A minibinder against the beta subunit of Nocardia RNA polymerase

The surface covered by this binder was a helical stretch of the target and the loops beside it, where exposed hydrophobic side chains lay among charged ones. The target was DNA-directed RNA polymerase subunit beta from Nocardia, possibly a single domain of it, and the binder was a helical miniprotein of 65 residues. All the structures and binding effects here were predicted by computation, and none was measured in a laboratory.

The target sequence: MEHVPFGDTPFTRCLFYRKVCDLPATIDPPEIGRIVMPADHVWAVMMPAHLGQRVRVHLRNRGAETGPIISHLRSNRWSYLVRPDLPDETALFAELFRIDVSVVRTGGTIALPSPTDRGARFRRWIQPPRCAFRPSGQAIVASIRACAGAHAGWGGRRS

The starting binder: SSYRDLDPEYAFEVIRLAARADPARNDEILRQLEERLERSGLSPETKRRYLSFFDDVFEEIRAQQ

Modelled complex:
Amino acid sequence: MEHVPFGDTPFTRCLFYRKVCDLPATIDPPEIGRIVMPADHVWAVMMPAHLGQRVRVHLRNRGAETGPIISHLRSNRWSYLVRPDLPDETALFAELFRIDVSVVRTGGTIALPSPTDRGARFRRWIQPPRCAFRPSGQAIVASIRACAGAHAGWGGRRS
Amino acid sequence: SSYRDLDPEYAFEVIRLAARADPARNDEILRQLEERLERSGLSPETKRRYLSFFDDVFEEIRAQQ
């Protein structure tokens, strides 16, 4: 049985996100029950699911907590929710883009799993939020680099 | 392990059903939930957030009656 956060309606789920998880969630639009939050005090690092799986293992092997992780089923991508501590440097985001990693930063919007999600909008928690903890964005990027570097470093490297 | 002691969907359903059937039982249900929180190993701050959340859920259930 898959583990889900508290709240069987968009309202109670959103209340759980706000009160327990410190995620500034709102319902928008209310008639659809879609739950979103502004990327401001929380950012999302989005990556291909296979990389997300490797990052999760890498963090666990180092004894680090992963924080909340969302699966986006249609795009086969995972989002790590992180503290907004990445520097605003074009070179960093260009590096991440080259390995299919994007960051939803201040000014963006992050969709959260809702009890009313259906079909192509289906989002689910890989790692549900249980408290307000979120890892540093820099820690997640460091893990991504370790996972991507290890893959690139397999024999047969081209110069 | 500690997450099973705080299965949010089960606890929420228990609160909802109890409040609708017998609102006078709310204090006992909250006490039982607090005991589960104590076994969870969660930080004092997180426990306070959960208790505040449960209180708000009870207030909403009462407002619907």
């Amino acid at each position: 049985m898959e583990h889900v956060p508290f709240g069987d309606t968009p309202f109670t789920r959103c209340l759980f996100y706000r009160k327990v998880c410190d995620l500034p969630a709102t319902i928008d639009p209310p008639e659809i029950g879609r739950i979103v939050m502004p990327a401001d005090h929380v950012w999302a690092v989005m990556m291909p699911a296979h990389l997300g799986q490797r990052v999760r293992v890498h963090l666990r092997n180092r004894g680090a907590e992963t924080g909340p992780i969302i699966s986006h089923l249609r795009s086969n991508r995972w989002s790590y929710l992180v503290r907004p501590d990445l520097p605003d440097e074009t070179a960093l985001f260009a590096e991440l883009f080259r390995i299919d990693v994007s960051v939803v930063r201040t000014g963006g919007t992050i969709a959260l799993p809702s009890p009313t999600d259906r079909g192509a909008r289906f989002r689910r928690w890989i790692q549900p939020p249980r408290c307000a903890f979120r890892p540093s964005g820099q820690a997640i990027v460091a893990s991504i680099r370790a996972c991507a570097g290890a893959h690139a470093g397999w024999g047969g490297r081209r110069s | 392990s500690s997450y099973r002691d705080l299965d949010p969907e089960y606890a929420f359903e228990v609160i909802r059903l109890a409040a609708r059937a017998d609102p006078a039982r709310n204090d006992e249900i909250l006490r039982q939930l607090e005991e589960r929180l104590e076994r969870s190993g969660l930080s004092p701050e997180t426990k306070r957030r959960y208790l505040s959340f449960f209180d708000d859920v009870f207030e909403e259930i009462r407002a619907q009656q």

At the start, helix 1 of the binder laid P8, A11 and F12 against target F6, while binder Y3 rested on target R130. On helix 3, binder F53 sat among target F6, L15, F16, K19 and V20. Binder Y50 touched target F16 and V20 and hydrogen-bonded to the backbone of target R130. Binder R49, S52 and D56 made polar contacts with target K19, and binder E60 leaned on target F11. Each trial altered the running best, which at first was this design.

1. Relative to the running best, A11->W, T46->W and F53->I together greatly weakened the predicted association with the target. Binder A11 had rested on target F6, T46 on helix 3 had grazed target R130 and C131, and F53 had occupied the middle of the hydrophobic patch. The variant could not be placed reliably on the target. The bulky tryptophans may have crowded the interface, or isoleucine may have covered less than the ring it replaced, but these effects could not be separated. The starting design stayed.

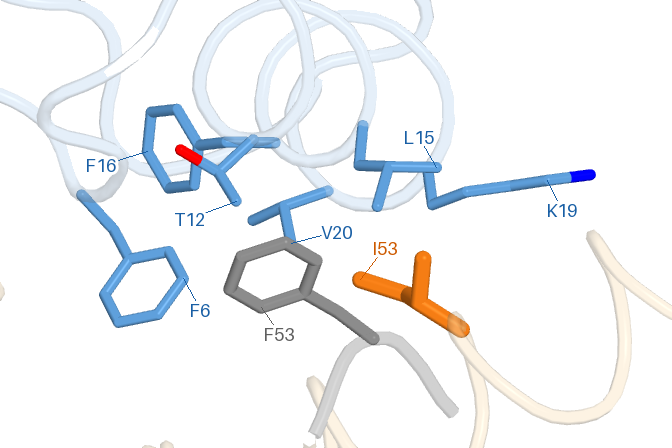
The binder's F53->I change, with the old side chain in gray, the new one in orange, and target residues including L15, F16 and V20 in blue. Each close-up shows one of several predicted models, with close polar atoms joined by dashes; a bond that most other predictions lack is treated as absent in the text.

2. When R49->K was set against the running best, the advantage in predicted binding went to the variant. The arginine, on helix 3, had touched target V20 and hydrogen-bonded to the backbone of target K19. Lysine kept the V20 contact and exchanged the hydrogen bond for a salt bridge with target D22. Pairing opposite charges at the rim of the patch probably accounted for the gain, and K49 was carried forward.

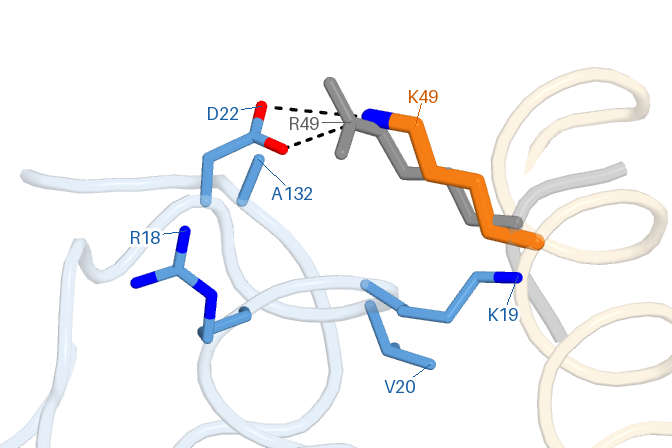
The binder's R49->K change beside target K19, V20 and D22.

3. Once E60->M was in place, the binder was predicted to hold the target far more loosely. The glutamate on helix 3 had lain against target F11, and the variant had no dependable bound arrangement. Methionine usually suits an aromatic neighbor, so the old contact did not explain the loss. The running best kept E60.

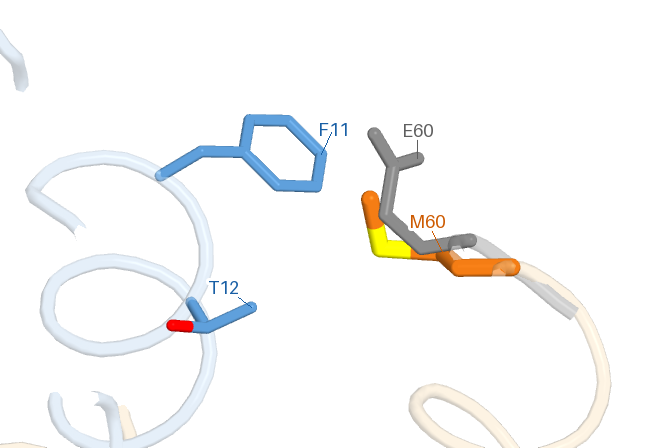
The binder's E60->M change, laid onto the earlier design's pose, with target F11 and T12.

4. The E60->L variant was flagged in the prediction as probably much looser than the running best. Here a branched hydrophobic side chain replaced the glutamate next to target F11, and again no trustworthy complex emerged. Making this position greasier was apparently not enough in this design, and the change was dropped.

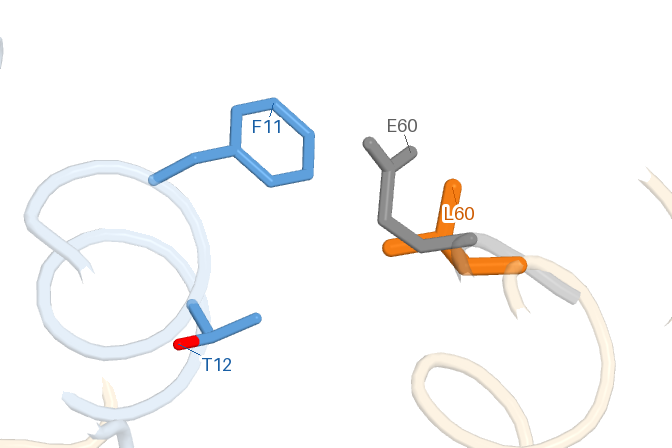
The binder's E60->L change, laid onto the earlier design's pose, near target F11 and T12.

5. D56->L in the binder sharply weakened computed binding to the target. The aspartate, on helix 3, had rested against target K19 and formed a salt bridge with it. Leucine cannot pair with a charge, and the variant found no clear position on the target. That suggested the lysine needed an acidic partner, and D56 remained.

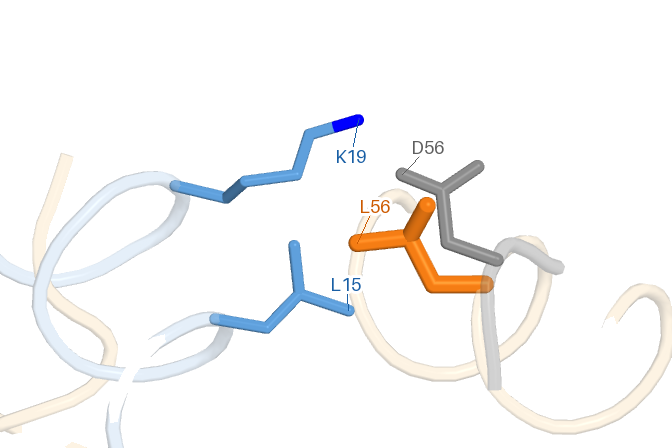
The binder's D56->L change, overlaid on the earlier design's pose, with target L15 and K19.

6. It seemed that Y50->H, when placed in the running best, was unfavorable to predicted binding. Histidine still touched target F16 and V20 from helix 3, but it lacked tyrosine's hydrogen bond to the backbone of target R130, perhaps because it was too short to reach. The binder also shifted, so that its A11 left target F6 and its E13 approached the like charge of target D8. Tyrosine was retained.

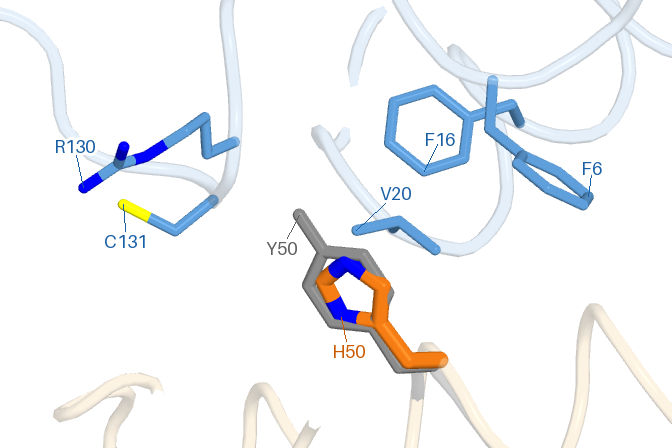
The binder's Y50->H change among target F16, V20 and R130.

7. Relative to the running best, D5->P, L42->F and F53->M weakened the modelled association by a wide margin. Binder D5 and L42 sat in loops without lasting target contacts, whereas F53 lay against target F6, L15, F16 and V20. The variant gave no reliable complex and was discarded. Losing the central ring was the natural suspect, although either loop change could have disturbed the binder's own shape.

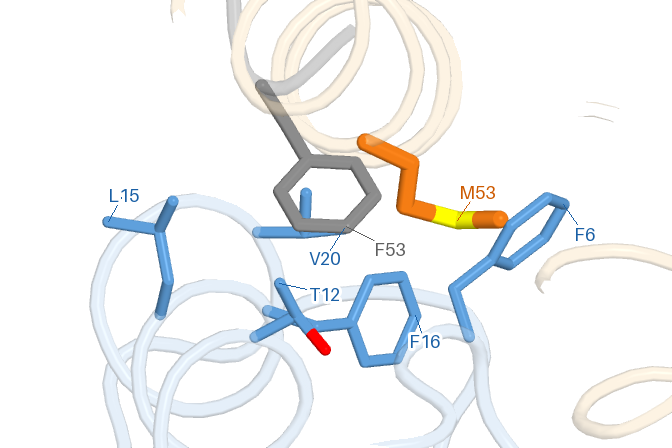
The binder's F53->M change, laid onto the earlier design's pose, with target F6, L15, F16 and V20.

8. In the comparison of E34->K, D56->E and E60->M with the running best, a large advantage in predicted binding went to the variant. Binder position 34, on helix 2, had no persistent target contact before or after. The longer acid at binder position 56 kept the salt bridge with target K19 and now lay against target L15, while M60 took over the contact with target F11.

The binder also settled differently. Its P8 moved from target F6 to target F16 and R130, its E9 gained a salt bridge with target R13, and its A11 and F12 let go of target F6 and G7, respectively. Since E60->M alone had fared so poorly in trial 3, its effect apparently depended on its companions, plausibly E56 one helical turn away. No single change could be credited, and all three were carried forward.

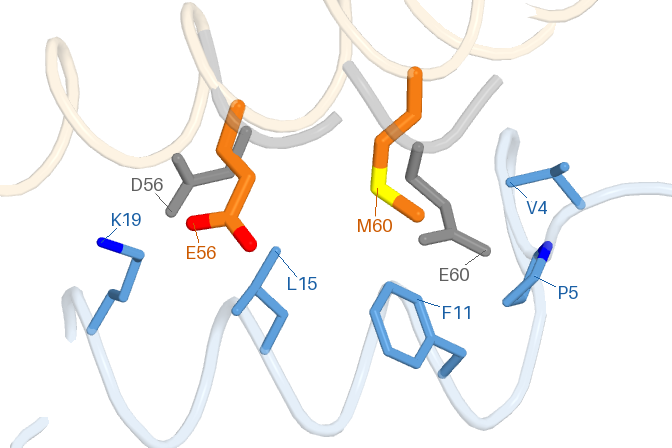
The binder's D56->E and E60->M changes with target F11, L15 and K19.

9. Once P8->I, I15->V and F53->N were introduced, the binder was expected to bind far more loosely. On helix 1, P8 had touched target F16 and R130, and I15 had touched target G7. Binder F53 had covered target T12, L15, F16 and V20. A small polar amide was probably a poor match for that mostly hydrophobic surface, though the variant yielded no dependable structure and the other changes may have contributed. None was kept.

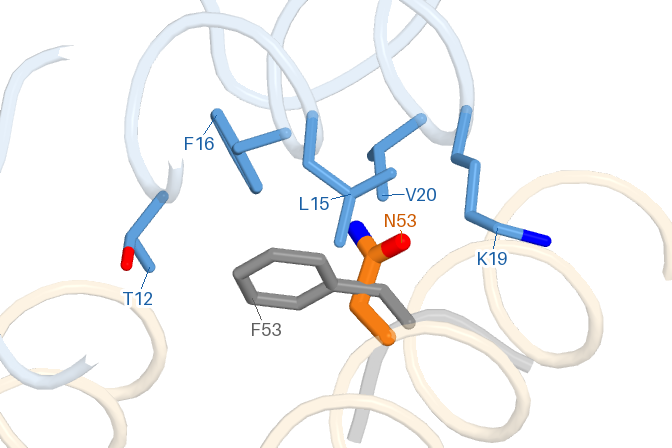
The binder's F53->N change, overlaid on the earlier design's pose, with target T12, L15, F16 and V20.

10. The combination of D7->E, A19->Q and E56->R was flagged as probably far looser than the running best in computed binding. Binder D7, in a loop, had formed a salt bridge with target R130, A19 on helix 1 had touched target F6, and E56 had paired with target K19. No convincing placement remained, and the set was rejected. Facing the lysine with another positive charge was a likely cause, although a larger, polar glutamine beside target F6 could also have hurt.

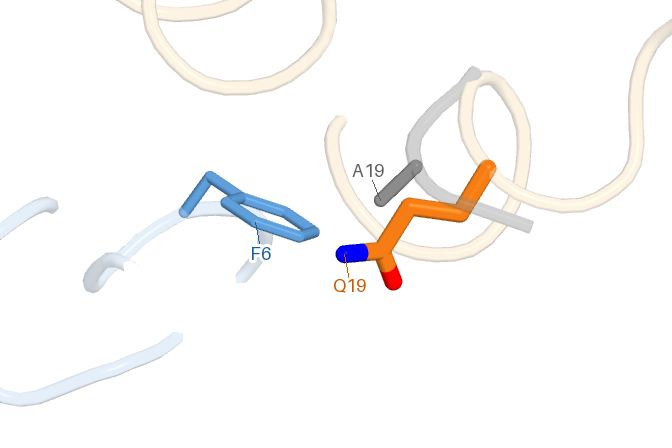
The binder's A19->Q change, laid onto the earlier design's pose, next to target F6.

11. E9->I, R16->K and Q64->V in the binder weakened predicted binding to the target. On helix 1, isoleucine gave up the salt bridge from binder E9 to target R13, and lysine only brushed target F6 and G7 where arginine had rested on target G7 and D8. Near the end of helix 3, valine scarcely reached target F6, which glutamine had contacted. Each change thinned the interface, so the cost may have been shared. The running best stood.

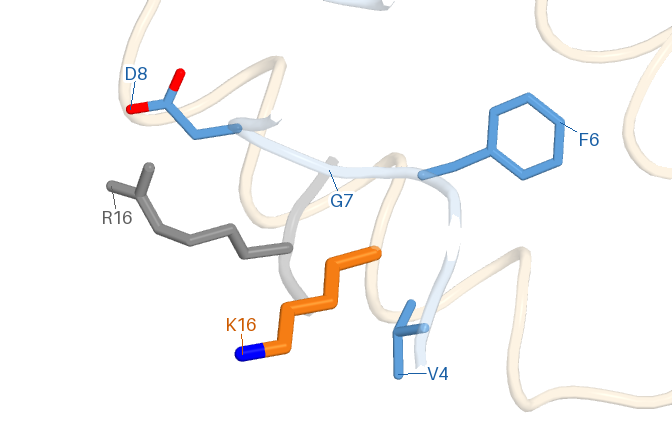
The binder's R16->K change near target F6, G7 and D8.

12. It seemed that F12->K, T46->V and Q64->M, when placed in the running best, were highly unfavorable to modelled binding. Binder F12, on helix 1, had lain across target D8, T12, R13 and F16. Binder T46 had only skimmed target R130 and C131, and Q64 had touched target F6. The variant could not be positioned with any certainty and was set aside. Replacing a well-packed ring with a positive charge near target R13 was the most plausible cause, though it was not tested alone.

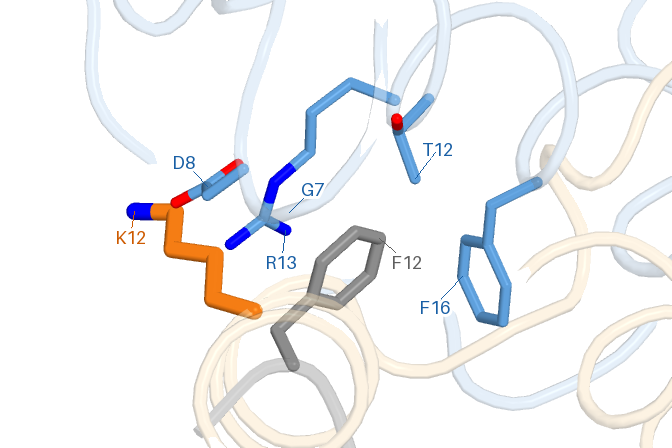
The binder's F12->K change, overlaid on the earlier design's pose, with target D8, T12, R13 and F16.

13. Relative to the running best, L6->E greatly weakened the predicted association. Both the old and the new loop residue made only glancing contact with target R130, so the contacts did not explain the result. The leucine may have helped to support the binder's own loop. An acid near the target's arginine brought no salt bridge here, and L6 stayed.

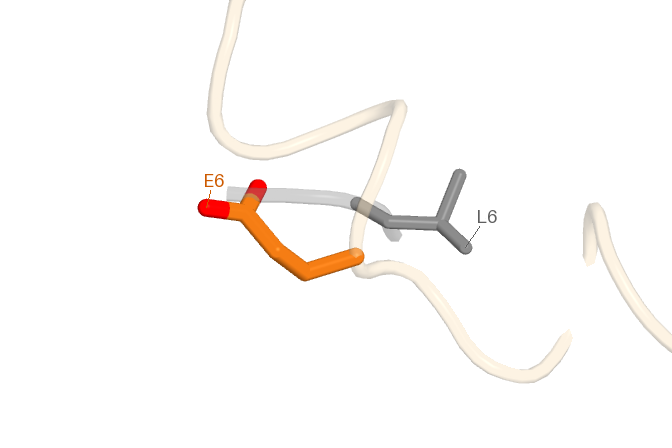
The binder's L6->E change, with no target residue close enough to be drawn.

14. With P8->L weighed against the running best, the advantage in predicted binding lay with the running best. Leucine, at the start of helix 1, kept the contact with target R130 but traded target F16 for H3. The binder shifted, bringing its F12 and F53 onto target F6. Its F12 also left target T12 and R13, and its E9 lost the salt bridge with target R13. The new packing apparently did not repay those losses, and proline remained.

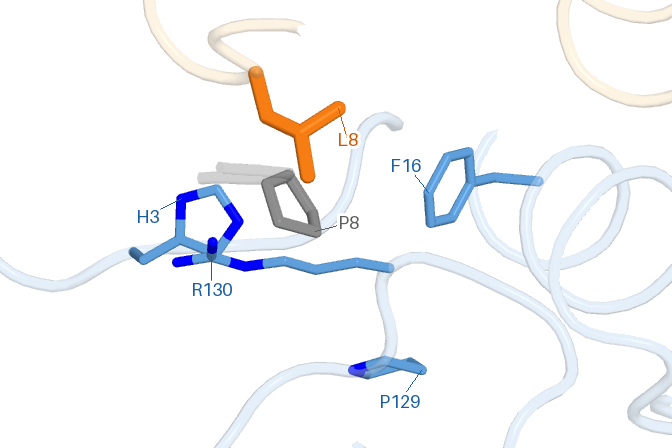
The binder's P8->L change with target H3, F16, P129 and R130.

15. Once Y50->W was in place, the binder was predicted to hold the target more tightly. Tryptophan preserved the packing against target F16 and V20 and, unlike histidine in trial 6, the hydrogen bond to the backbone of target R130. Elsewhere, binder D5 gained packing and a salt bridge with target R130, and binder P8 reached target P128. A larger ring that could still donate the hydrogen bond probably filled this site better. W50 was carried forward.

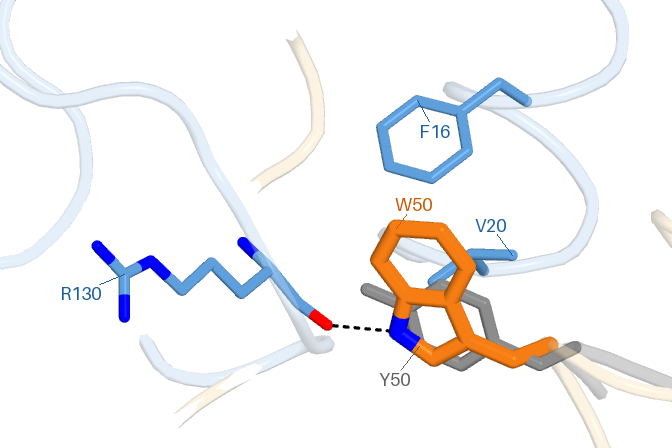
The binder's Y50->W change beside target F16, V20 and R130.

16. The variant with P8->S, N26->Q and Q64->S was flagged in the prediction as probably tighter than the running best. Binder P8 had touched target F16, P128 and R130. Serine lay against target F16 and P129 and made a backbone-to-backbone hydrogen bond with the latter, plausibly using the amide hydrogen that proline lacks. Binder position 26, on helix 2, still made no sustained contact, while position 64 moved from target F6 to P5.

Binder D7 and E9 also gained contact with target P128, and binder A11 with target F16, while binder D5 lost its hold on target R130. The backbone bond was an attractive explanation, but the serine was never tested alone. All three changes were kept.

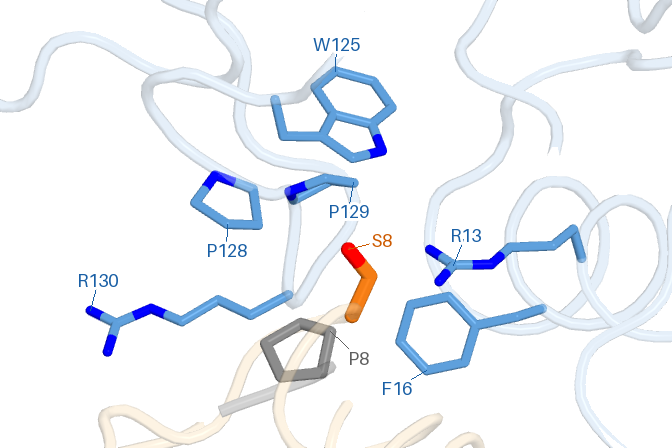
The binder's P8->S change with target F16, P128, P129 and R130.

The best design overall came from trial 16, and it was predicted to bind far better than the starting binder. It carried P8->S, N26->Q, E34->K, R49->K, Y50->W, D56->E, E60->M and Q64->S.

Its sequence: SSYRDLDSEYAFEVIRLAARADPARQDEILRQLKERLERSGLSPETKRKWLSFFDEVFEMIRASQ

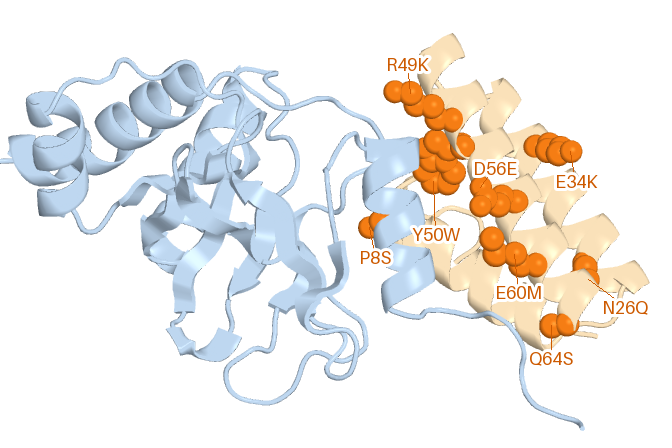
The whole final complex, with the target in pale blue, the binder in pale orange, and the side chains that differ from the start as orange spheres.

So what did this target want from a binder? The predictions favored an aromatic center, with binder F12, W50 and F53 gathered around target F16. The evidence was clearest at binder position 50, which preferred a large ring able to hydrogen-bond to the backbone of target R130. Every variant that removed binder F12 or F53 fared much worse, although each carried other changes too.

Around that center, the predictions favored complementary charges: an acid at binder position 56 for target K19, binder E9 for target R13, and binder R16 for target D8. Lysine was preferred to arginine at binder position 49, although its bridge to target D22 was absent from the final interface. A small residue with a free backbone amide at binder position 8 and a methionine at position 60, against target F6 and F11, were each favored as part of a combination.

The predictions argued against removing the acid at binder position 56, putting histidine at 50 or leucine at 8, and making position 60 hydrophobic on its own. They also favored leucine over glutamate at binder position 6, even though that residue hardly met the target.